# Side-chain changes in a nanobody directed at an archaeal GST N-terminal domain

A protein surface that mixes charged and nonpolar groups poses an awkward chemical problem. A binder gains by covering the nonpolar parts, but each polar group that it buries along with them loses water and needs a new partner. The target here, a GST N-terminal domain-containing protein from Archaea, presented such a surface.

Target sequence: MIILYRFLHCSYCDYVQEFMDEHAIIYEVVLVLKDKKPQEVLSTGGTVPVIKDNGKLISDSSKIIAYLRSNHLAKPA

Starting nanobody (VHH): QVQLQESGGGLVQPGGSLRLSCAASGSSFSRYYIGWYRQVPGKERELVATIMKGVSFIFADSARGRFTISRGNAKNTVYLQMNNLKPEDTAVYYCWSYRRRRGTPDTWGQGTQVTVSS

Predicted starting complex, target first:
């Protein structure tokens, strides 16, 4: 189960979430308040988006997309 | 494009309940955050609650344990159930939506007045 940590208005978060929707990746969302960041966000540097996948935390939208392609999709032809 | 119409506001005594409805028309909702803000005159709009993919979030501290946001099976309606209402809940309640797409502005309903007084 993938958990996406995101701000409500967040373009990079939108990019990650749209990618998961387009590829039918199952996930849950945690909406983060900027003044109440959970440890999953703080421990990766305090920014969103962050995903948690079976306890593994990945931050940075480009790194998240690369991770999802390698671990949750068939490789492109 | 989403068009939002609120209903269900009104005058209620302290301790009472109201159920606000937001009827949405237009595009598919699968990619929207939909929810409620409220505004007391002279203050900024406060995010109360939002729902996305059936997962609800309650943001206003004073509303925790008293308000529930839900989505109807008809998919075009979002509800805010407000219980144990207090005078401080008096405000104009706006249905609101955010589409996950760059450059798309938030969409707002016209607002519905909720008044809690004895």
């Amino acid at each position: 189960m993938i958990i996406l940590y995101r701000f409500l208005h967040c373009s990079y978060c939108d990019y990650v979430q749209e990618f998961m929707d387009e590829h039918a990746i199952i996930y849950e969302v945690v909406l983060v308040l900027k003044d109440k960041k959970p440890q999953e966000v703080l421990s990766t540097g305090g920014t969103v988006p962050v995903i948690k996948d079976n306890g593994k935390l990945i931050s940075d939208s480009s790194k998240i997309i690369a991770y999802l392609r390698s671990n949750h999709l068939a490789k492109p032809a | 494009q989403v068009q939002l119409q609120e209903s269900g506001g009104g005058l209620v005594q302290p301790g009472g309940s109201l159920r606000l409805s937001c009827a949405a028309s237009g595009s598919s909702f699968s990619r929207y955050y939909i929810g409620w803000y409220r505004q007391v005159p002279g203050k900024e709009r406060e995010l109360v609650a939002t729902i996305m993919k059936g997962v609800s979030f309650i943001f206003a501290d004073s509303a925790r344990g008293r308000f529930t946001i839900s989505r109807g099976n008809a998919k075009n309606t979002v509800y805010l159930q407000m219980n144990n209402l207090k005078p401080e809940d008096t405000a104009v309640y706006y249905c609101w939506s955010y589409r996950r797409r760059r450059g798309t502005p938030d969409t707002w309903g016209q607002g519905t007045q909720v008044t809690v007084s004895s």

Structures and outcomes alike were computed rather than measured, with shifts in binding reflecting how a prediction model rated each variant's interface. Each round altered the best design so far, called the parent, and was compared with it. Residues are numbered sequentially along each chain, and CDR1 to CDR3 are the nanobody's binding loops. The starting design could not be placed reliably on the target, so its contacts were unknown.

## Round 1: Y98D

Tyr98 in the binder's CDR3 became aspartate, trading an aromatic ring for a short acid. The variant ranked worse and was dropped. Its placement remained uncertain, leaving no contacts to explain the result.

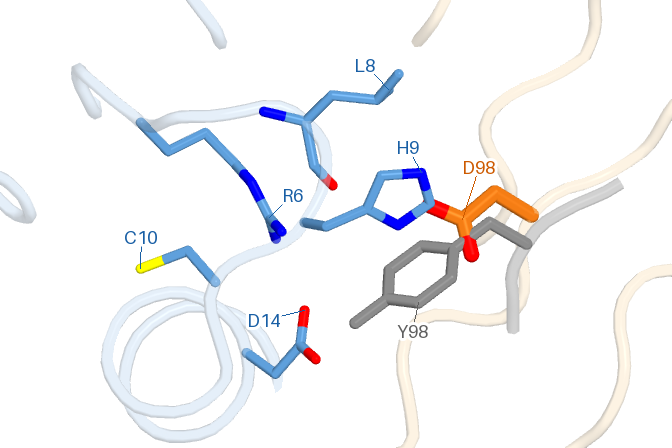
Y98D, with the old side chain in gray, the new one in orange and target residues, including Leu8, His9 and Asp14, in blue. Only one of the repeated predictions is pictured each time, with dashes for its possible hydrogen bonds; the text counts only contacts that most of the models share.

## Round 2: F57R and R100T

Phe57 in CDR2 became arginine and Arg100 in CDR3 became threonine, moving a positive charge between loops. Predicted binding was about the same, and the parent was kept. The model did place this variant, with Arg57 against the target's Leu31 and Leu33, and Thr100 grazing its Arg6, Asp14, Gln17 and Glu18. The changes may have been individually neutral or may have offset each other.

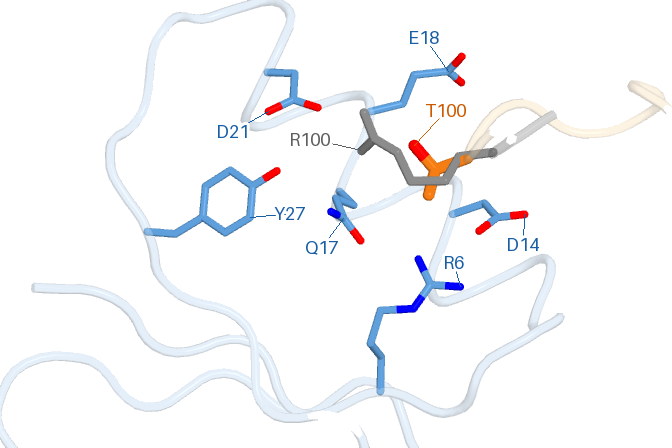
R100T with target residues Arg6, Asp14, Gln17 and Glu18.

## Round 3: T50N

In CDR2, the branched Thr50 gave way to the more polar asparagine. This was predicted to weaken binding, and no dependable arrangement of the complex emerged to show why.

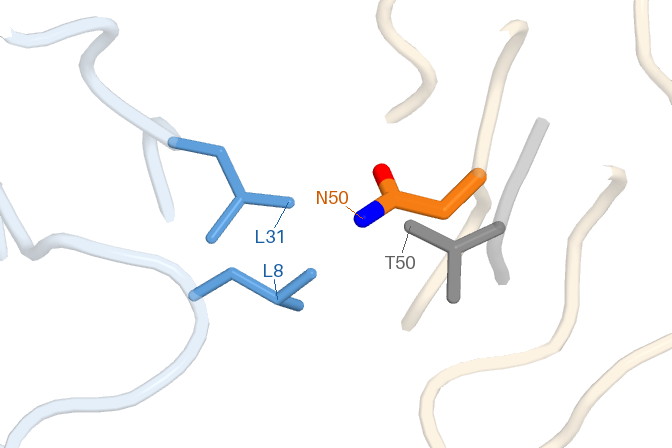
T50N with the target's Leu8 and Leu31.

## Round 4: R31Y, Y33F, W96R and D106Y

In CDR1, Arg31 became tyrosine and Tyr33 phenylalanine, while in CDR3, Trp96 became arginine and Asp106 tyrosine. The combination was a poorer predicted binder. Its position on the target was unresolved, and no single change could be blamed.

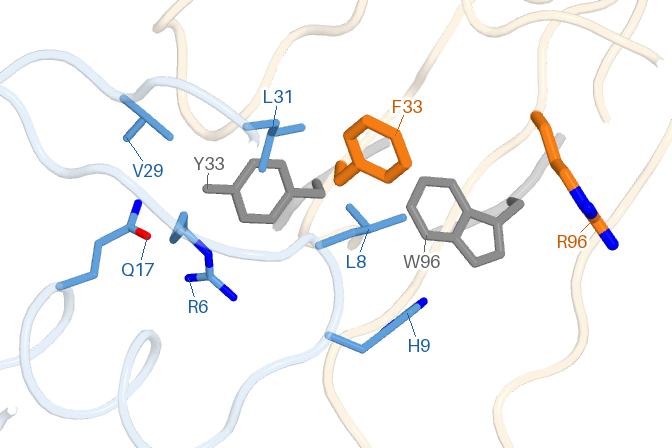
Y33F and W96R with target residues Arg6, Leu8, His9 and Gln17.

## Round 5: Y33M

Flexible methionine replaced the binder's Tyr33, removing both ring and hydroxyl. Predicted affinity fell. Without a settled complex, it was unclear which feature was missed.

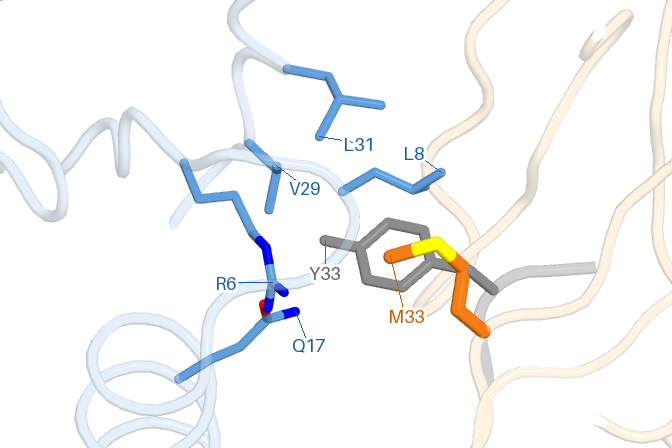
Y33M with the target's Arg6, Leu8 and Gln17.

## Round 6: Y98L

The binder's Tyr98 was changed to the nonpolar leucine. This variant ranked worse and could not be positioned reliably. Since an acid and an aliphatic residue had both fallen short, the position may have depended on tyrosine's ring or hydroxyl.

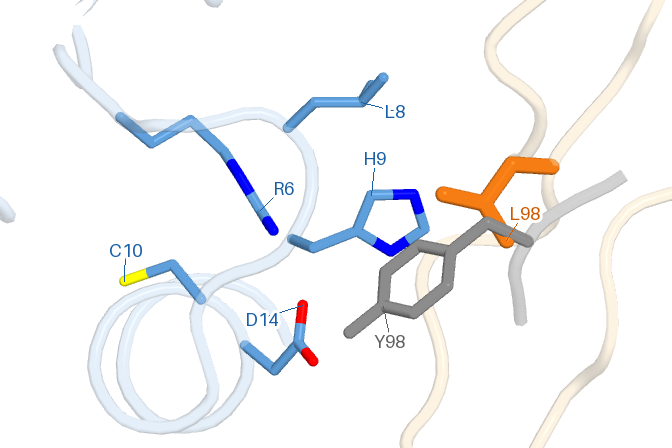
Y98L with target residues Leu8, His9 and Asp14.

## Round 7: F57S, Y98H, R100K and R102Y

Phe57 in CDR2 shrank to serine, and CDR3 received histidine for Tyr98, lysine for Arg100 and tyrosine for Arg102. By the model, the result was less likely to bind. Its contacts were undefined, and the effects of the changes could not be separated.

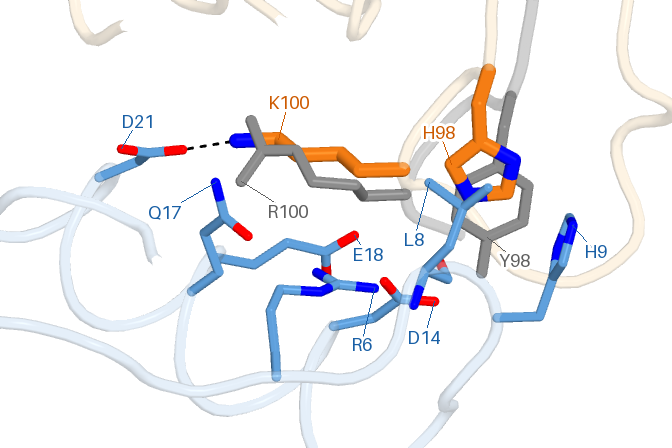
R100K and Y98H with the target's Arg6, His9, Asp14 and Asp21.

## Round 8: Y98R and R100K

Arginine replaced Tyr98 and lysine replaced Arg100, making CDR3 more positive. Predicted affinity declined, and the geometry stayed uncertain. Added positive charge was apparently not enough, despite the target's acidic residues.

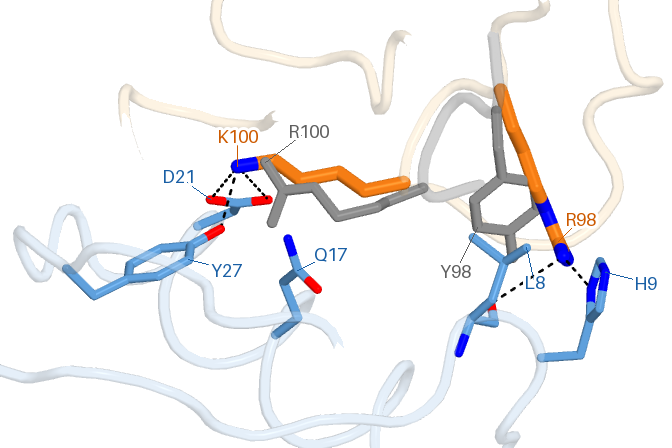
R100K and Y98R, with the old binder laid onto the new pose, and target residues Leu8, His9, Gln17 and Asp21.

## Round 9: F57I and F59H

In CDR2, Phe57 became isoleucine and Phe59 became histidine, reducing the loop's nonpolar bulk. The pair ranked worse than the parent. The modelled complex was too uncertain to supply a reason.

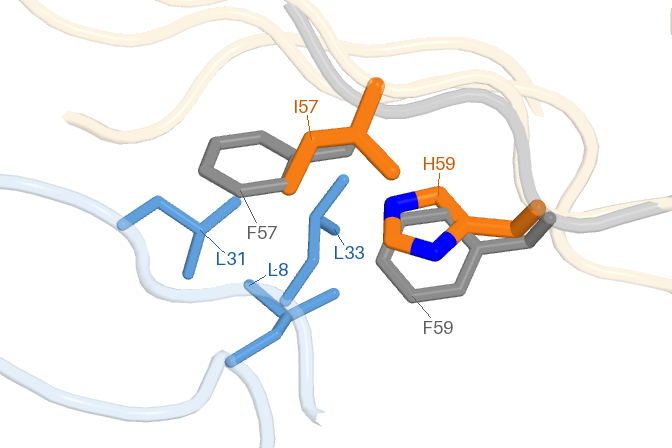
F57I and F59H, with the old binder laid onto the new pose, and the target's Leu8, Leu31 and Leu33.

## Round 10: R100K

The binder's Arg100 alone became lysine, keeping the charge but exchanging a flat guanidinium group for an amine. The change was predicted to weaken binding. No contacts could be assigned, but the result implied that more than charge mattered here.

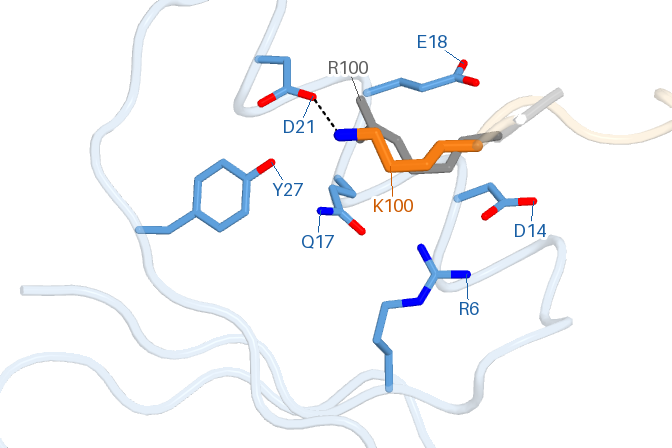
R100K with target residues Arg6, Asp14, Gln17 and Asp21.

## Round 11: I58Y

Ile58 in CDR2, whose partners in the starting design were unknown, became tyrosine. The variant ranked better and became the parent. The nanobody now adopted a defined position, with Tyr58 resting on the target's Leu31 and Leu33. A broad ring plausibly covered these leucines better than isoleucine could, helping to anchor the loop.

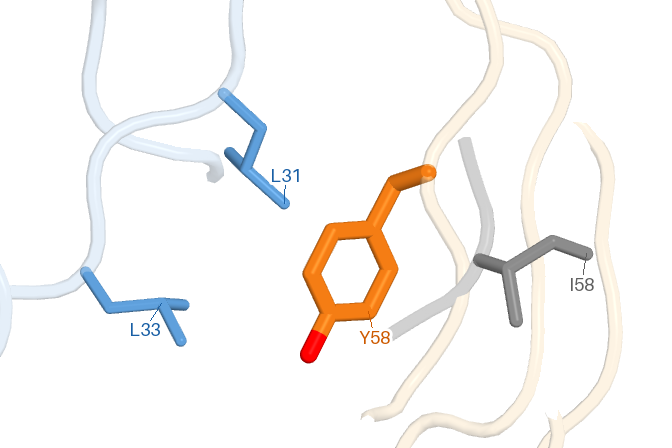
I58Y, with the old binder laid onto the new pose, and the target's Leu31 and Leu33.

## Round 12: Y33F

Phenylalanine replaced the binder's Tyr33, which had lain against the target's Arg6 and Leu8 and hydrogen-bonded to its Arg6 and Gln17. Predicted affinity fell, and the change was discarded. The complex also lost its defined arrangement, suggesting that the hydroxyl's hydrogen bonds helped hold this particular parent in place.

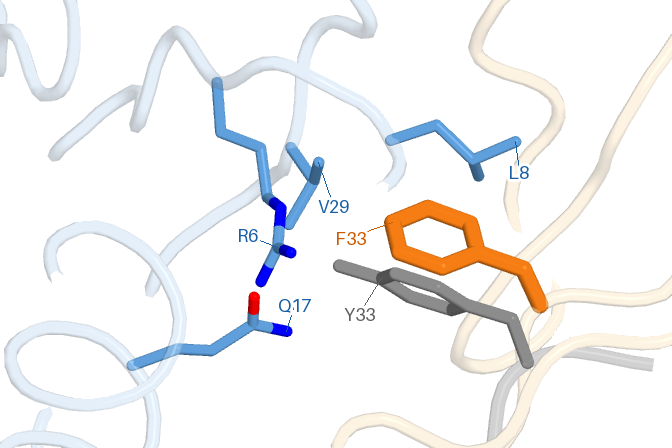
Y33F with target residues Arg6, Leu8 and Gln17.

## Round 13: R100Y

Arg100 in CDR3 became tyrosine. The arginine had touched the target's Asp14 and Gln17 and formed a salt bridge with Asp21, but it also sat near the like charge of the target's Arg6. The change was predicted to strengthen binding and was carried forward.

Tyr100 lay along the same helical residues and hydrogen-bonded to Asp21, so it probably relieved the repulsion while preserving a polar link. Elsewhere, the binder's Tyr33 gained contact with target Gln17, and Tyr98 settled against target Leu8 and hydrogen-bonded to its backbone. The binder's Arg31 lost a salt bridge to target Glu18, and its Lys53 lost contact with target Val29.

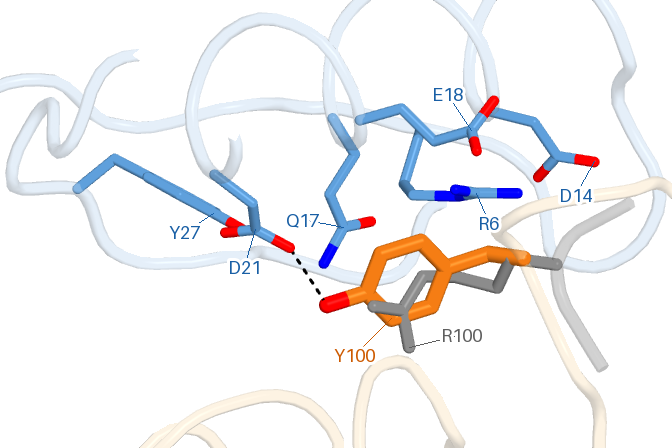
R100Y with the target's Arg6, Asp14, Gln17 and Asp21.

## Round 14: Y33F, M52L, G54Y and V55R

Tyr33 in CDR1 became phenylalanine, while in CDR2, Met52 became leucine, Gly54 tyrosine and Val55 arginine. Tyr33 had touched the target's Arg6, Leu8 and Gln17, by now hydrogen-bonding only to Gln17. Met52 had covered target Val29 and Leu31, and the other two had no consistent partners. Together the changes gave a better predicted binder, which became the parent.

Phe33 and Leu52 kept their predecessors' packing, and Tyr54 only brushed the target's Glu28. Arg55 formed a salt bridge and a backbone hydrogen bond with that glutamate, which the binder's Lys53 and Ser56 also engaged. Lys53 gained a hydrogen bond to target Tyr27, while Tyr98 lost its hold on target Leu8. Closer pairing of CDR2 with the target's strand may have outweighed the missing hydroxyl at position 33, although no change could be credited alone.

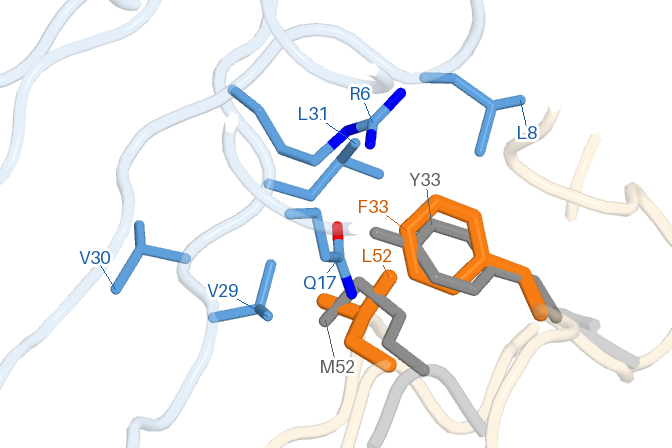
Y33F and M52L with target residues Arg6, Leu8, Gln17, Val29 and Leu31.

## Round 15: K53N and T104G

Lys53 in CDR2 became asparagine, and Thr104 in CDR3 became glycine. The lysine had formed a salt bridge with the target's Asp21, hydrogen-bonded to its Tyr27 and leaned on Tyr27 and Glu28, whereas the threonine made no lasting contact. Predicted affinity rose, and both changes were kept.

Asn53 hydrogen-bonded to the backbone of target Tyr27 and fitted against Tyr27 and Val29. The binder's Leu52 gained a backbone hydrogen bond to target Gln17 but left Leu31, while Arg31 and framework Leu47 reached the target's Asp21 and Leu8, respectively. Arg55 and Ser56 lost their backbone bonds to target Glu28. A short amide may have suited the strand better than a long cation, though Gly104, still without a partner, could have acted through loop flexibility.

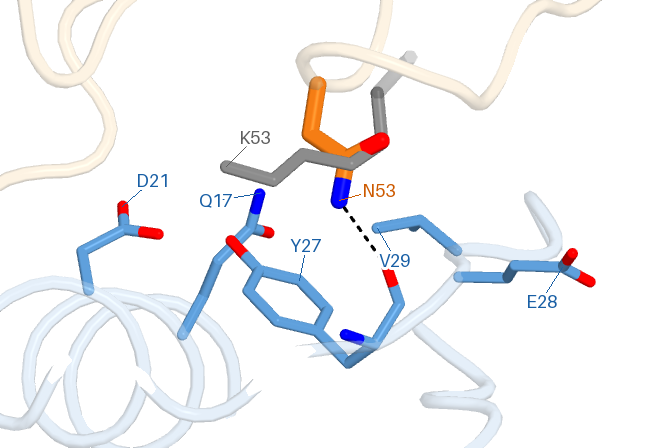
K53N with the target's Asp21, Tyr27, Glu28 and Val29.

## Round 16: S56R

Arginine replaced Ser56 in CDR2, which had sat against the target's Val29 and hydrogen-bonded to its backbone. The variant ranked far worse, so the parent stood.

Arg56 touched target Glu28 and Val29 and made a salt bridge with Glu28, but the bond to the Val29 backbone disappeared. Although some packing was gained nearby, the binder's Leu47 left target Leu8, Leu52 lost its bond to target Gln17, and Asn53 no longer rested on target Tyr27. The bulky side chain probably disturbed a close fit, and a salt bridge to an acid already paired with Arg55 offered little in return.

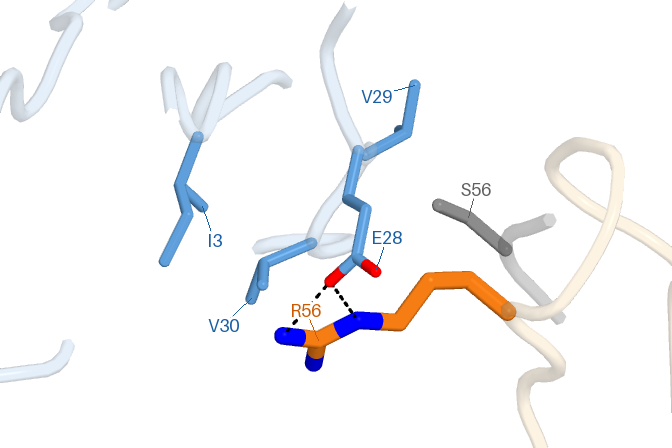
S56R with target residues Ile3, Glu28, Val29 and Val30.

## Round 17: N53S and Y100T

The binder's Asn53 became serine and its Tyr100 threonine. Asn53 had bonded to the backbone of target Tyr27 and touched Tyr27 and Val29, while Tyr100 had spanned the target's Asp14, Gln17 and Asp21. By the model, this variant was less likely to bind, and it was set aside.

Ser53 kept only the packing against Tyr27, and the binder's neighbouring Tyr54 also lost a hydrogen bond to that residue's backbone. Thr100 touched target Asp14 and hydrogen-bonded to Glu18 instead of Asp21. Both replacements seemed too short to maintain the parent's contacts, though their separate costs were unknown.

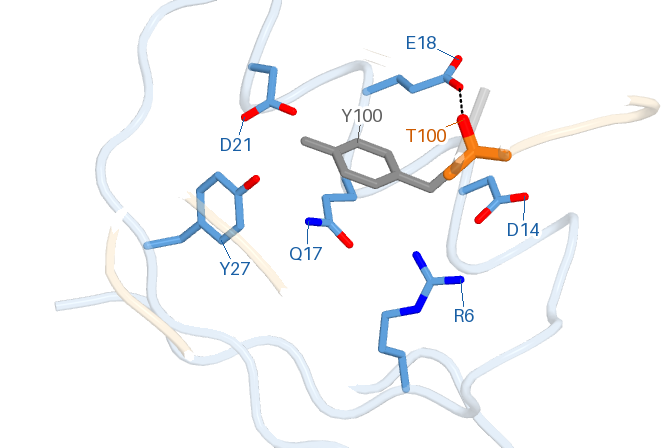
Y100T with the target's Asp14, Gln17, Glu18 and Asp21.

## Round 18: R31L, L52W, Y54D and R55G

In CDR1, Arg31 became leucine, and in CDR2, Leu52 became tryptophan, Tyr54 aspartate and Arg55 glycine. The arginines had formed salt bridges with the target's Glu18 and Glu28, respectively. Leu52 had engaged target Gln17 and Val29, and Tyr54 the backbone of target Tyr27. Predicted affinity fell steeply, and the parent was retained.

The model could no longer place the nanobody with confidence. Removing both cations and adding an acid near an acidic surface was a plausible cause, as was crowding by tryptophan.

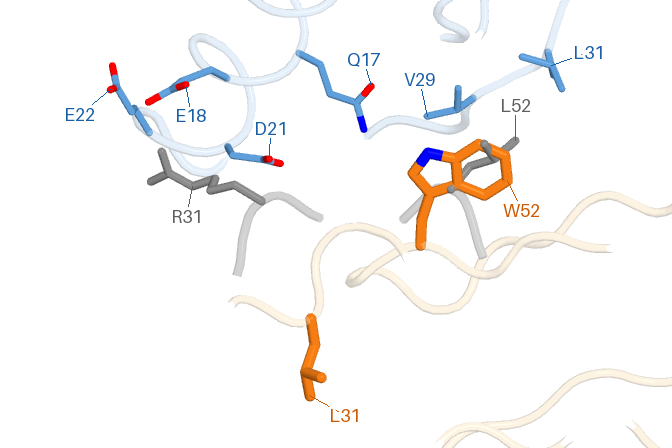
L52W and R31L, with the variant laid onto the earlier design's pose, and target residues Gln17, Glu18, Asp21 and Val29.

## The resulting design

The best design overall came from round 15 and ranked far better than the start, with a confidently predicted interface. It carried Y33F, M52L, K53N, G54Y, V55R, I58Y, R100Y and T104G.

Final sequence: QVQLQESGGGLVQPGGSLRLSCAASGSSFSRYFIGWYRQVPGKERELVATILNYRSFYFADSARGRFTISRGNAKNTVYLQMNNLKPEDTAVYYCWSYRYRRGGPDTWGQGTQVTVSS

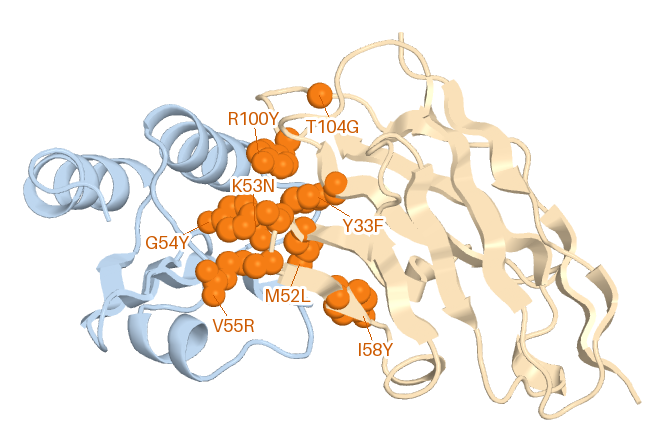
The whole final complex, with the target in pale blue, the binder in pale orange and the side chains that differ from the start as orange spheres.

## What the target wanted from a binder

Along the target's stretch from Tyr27 to Leu31, the predictions favored a closely fitting CDR2. Tyrosine at binder position 58 covered target Leu31, and an aliphatic residue at 52 met target Val29. Compact polar residues, asparagine at 53 and serine at 56, hydrogen-bonded to the target's backbone, as did Tyr54.

Against the acidic helix, the predictions favored tyrosines at binder positions 98 and 100, which combined packing with hydrogen bonds to target Asp14 and Asp21. The binder's Phe33, Leu47 and Trp96 gave target Leu8 a nonpolar cover, and Asp106 hydrogen-bonded to target His9. Salt bridges joined Arg31 and Arg101 to target Glu18, Arg55 to target Glu28, and framework Asp61 to target Lys36. Single changes supported the choices at 56, 58, 98 and 100, while the rest relied on grouped changes or modelled contacts.

The predictions disfavored replacing Tyr98, placing a cation at 100 near the target's Arg6, enlarging Ser56 to arginine or putting asparagine at 50. Tyr33 was given up profitably only alongside changes in CDR2, and the set that removed Arg31 and Arg55 fared very poorly. Overall, they favored close packing and hydrogen bonds to the target's backbone, with positive charge where it could reach an acid without disturbing that fit.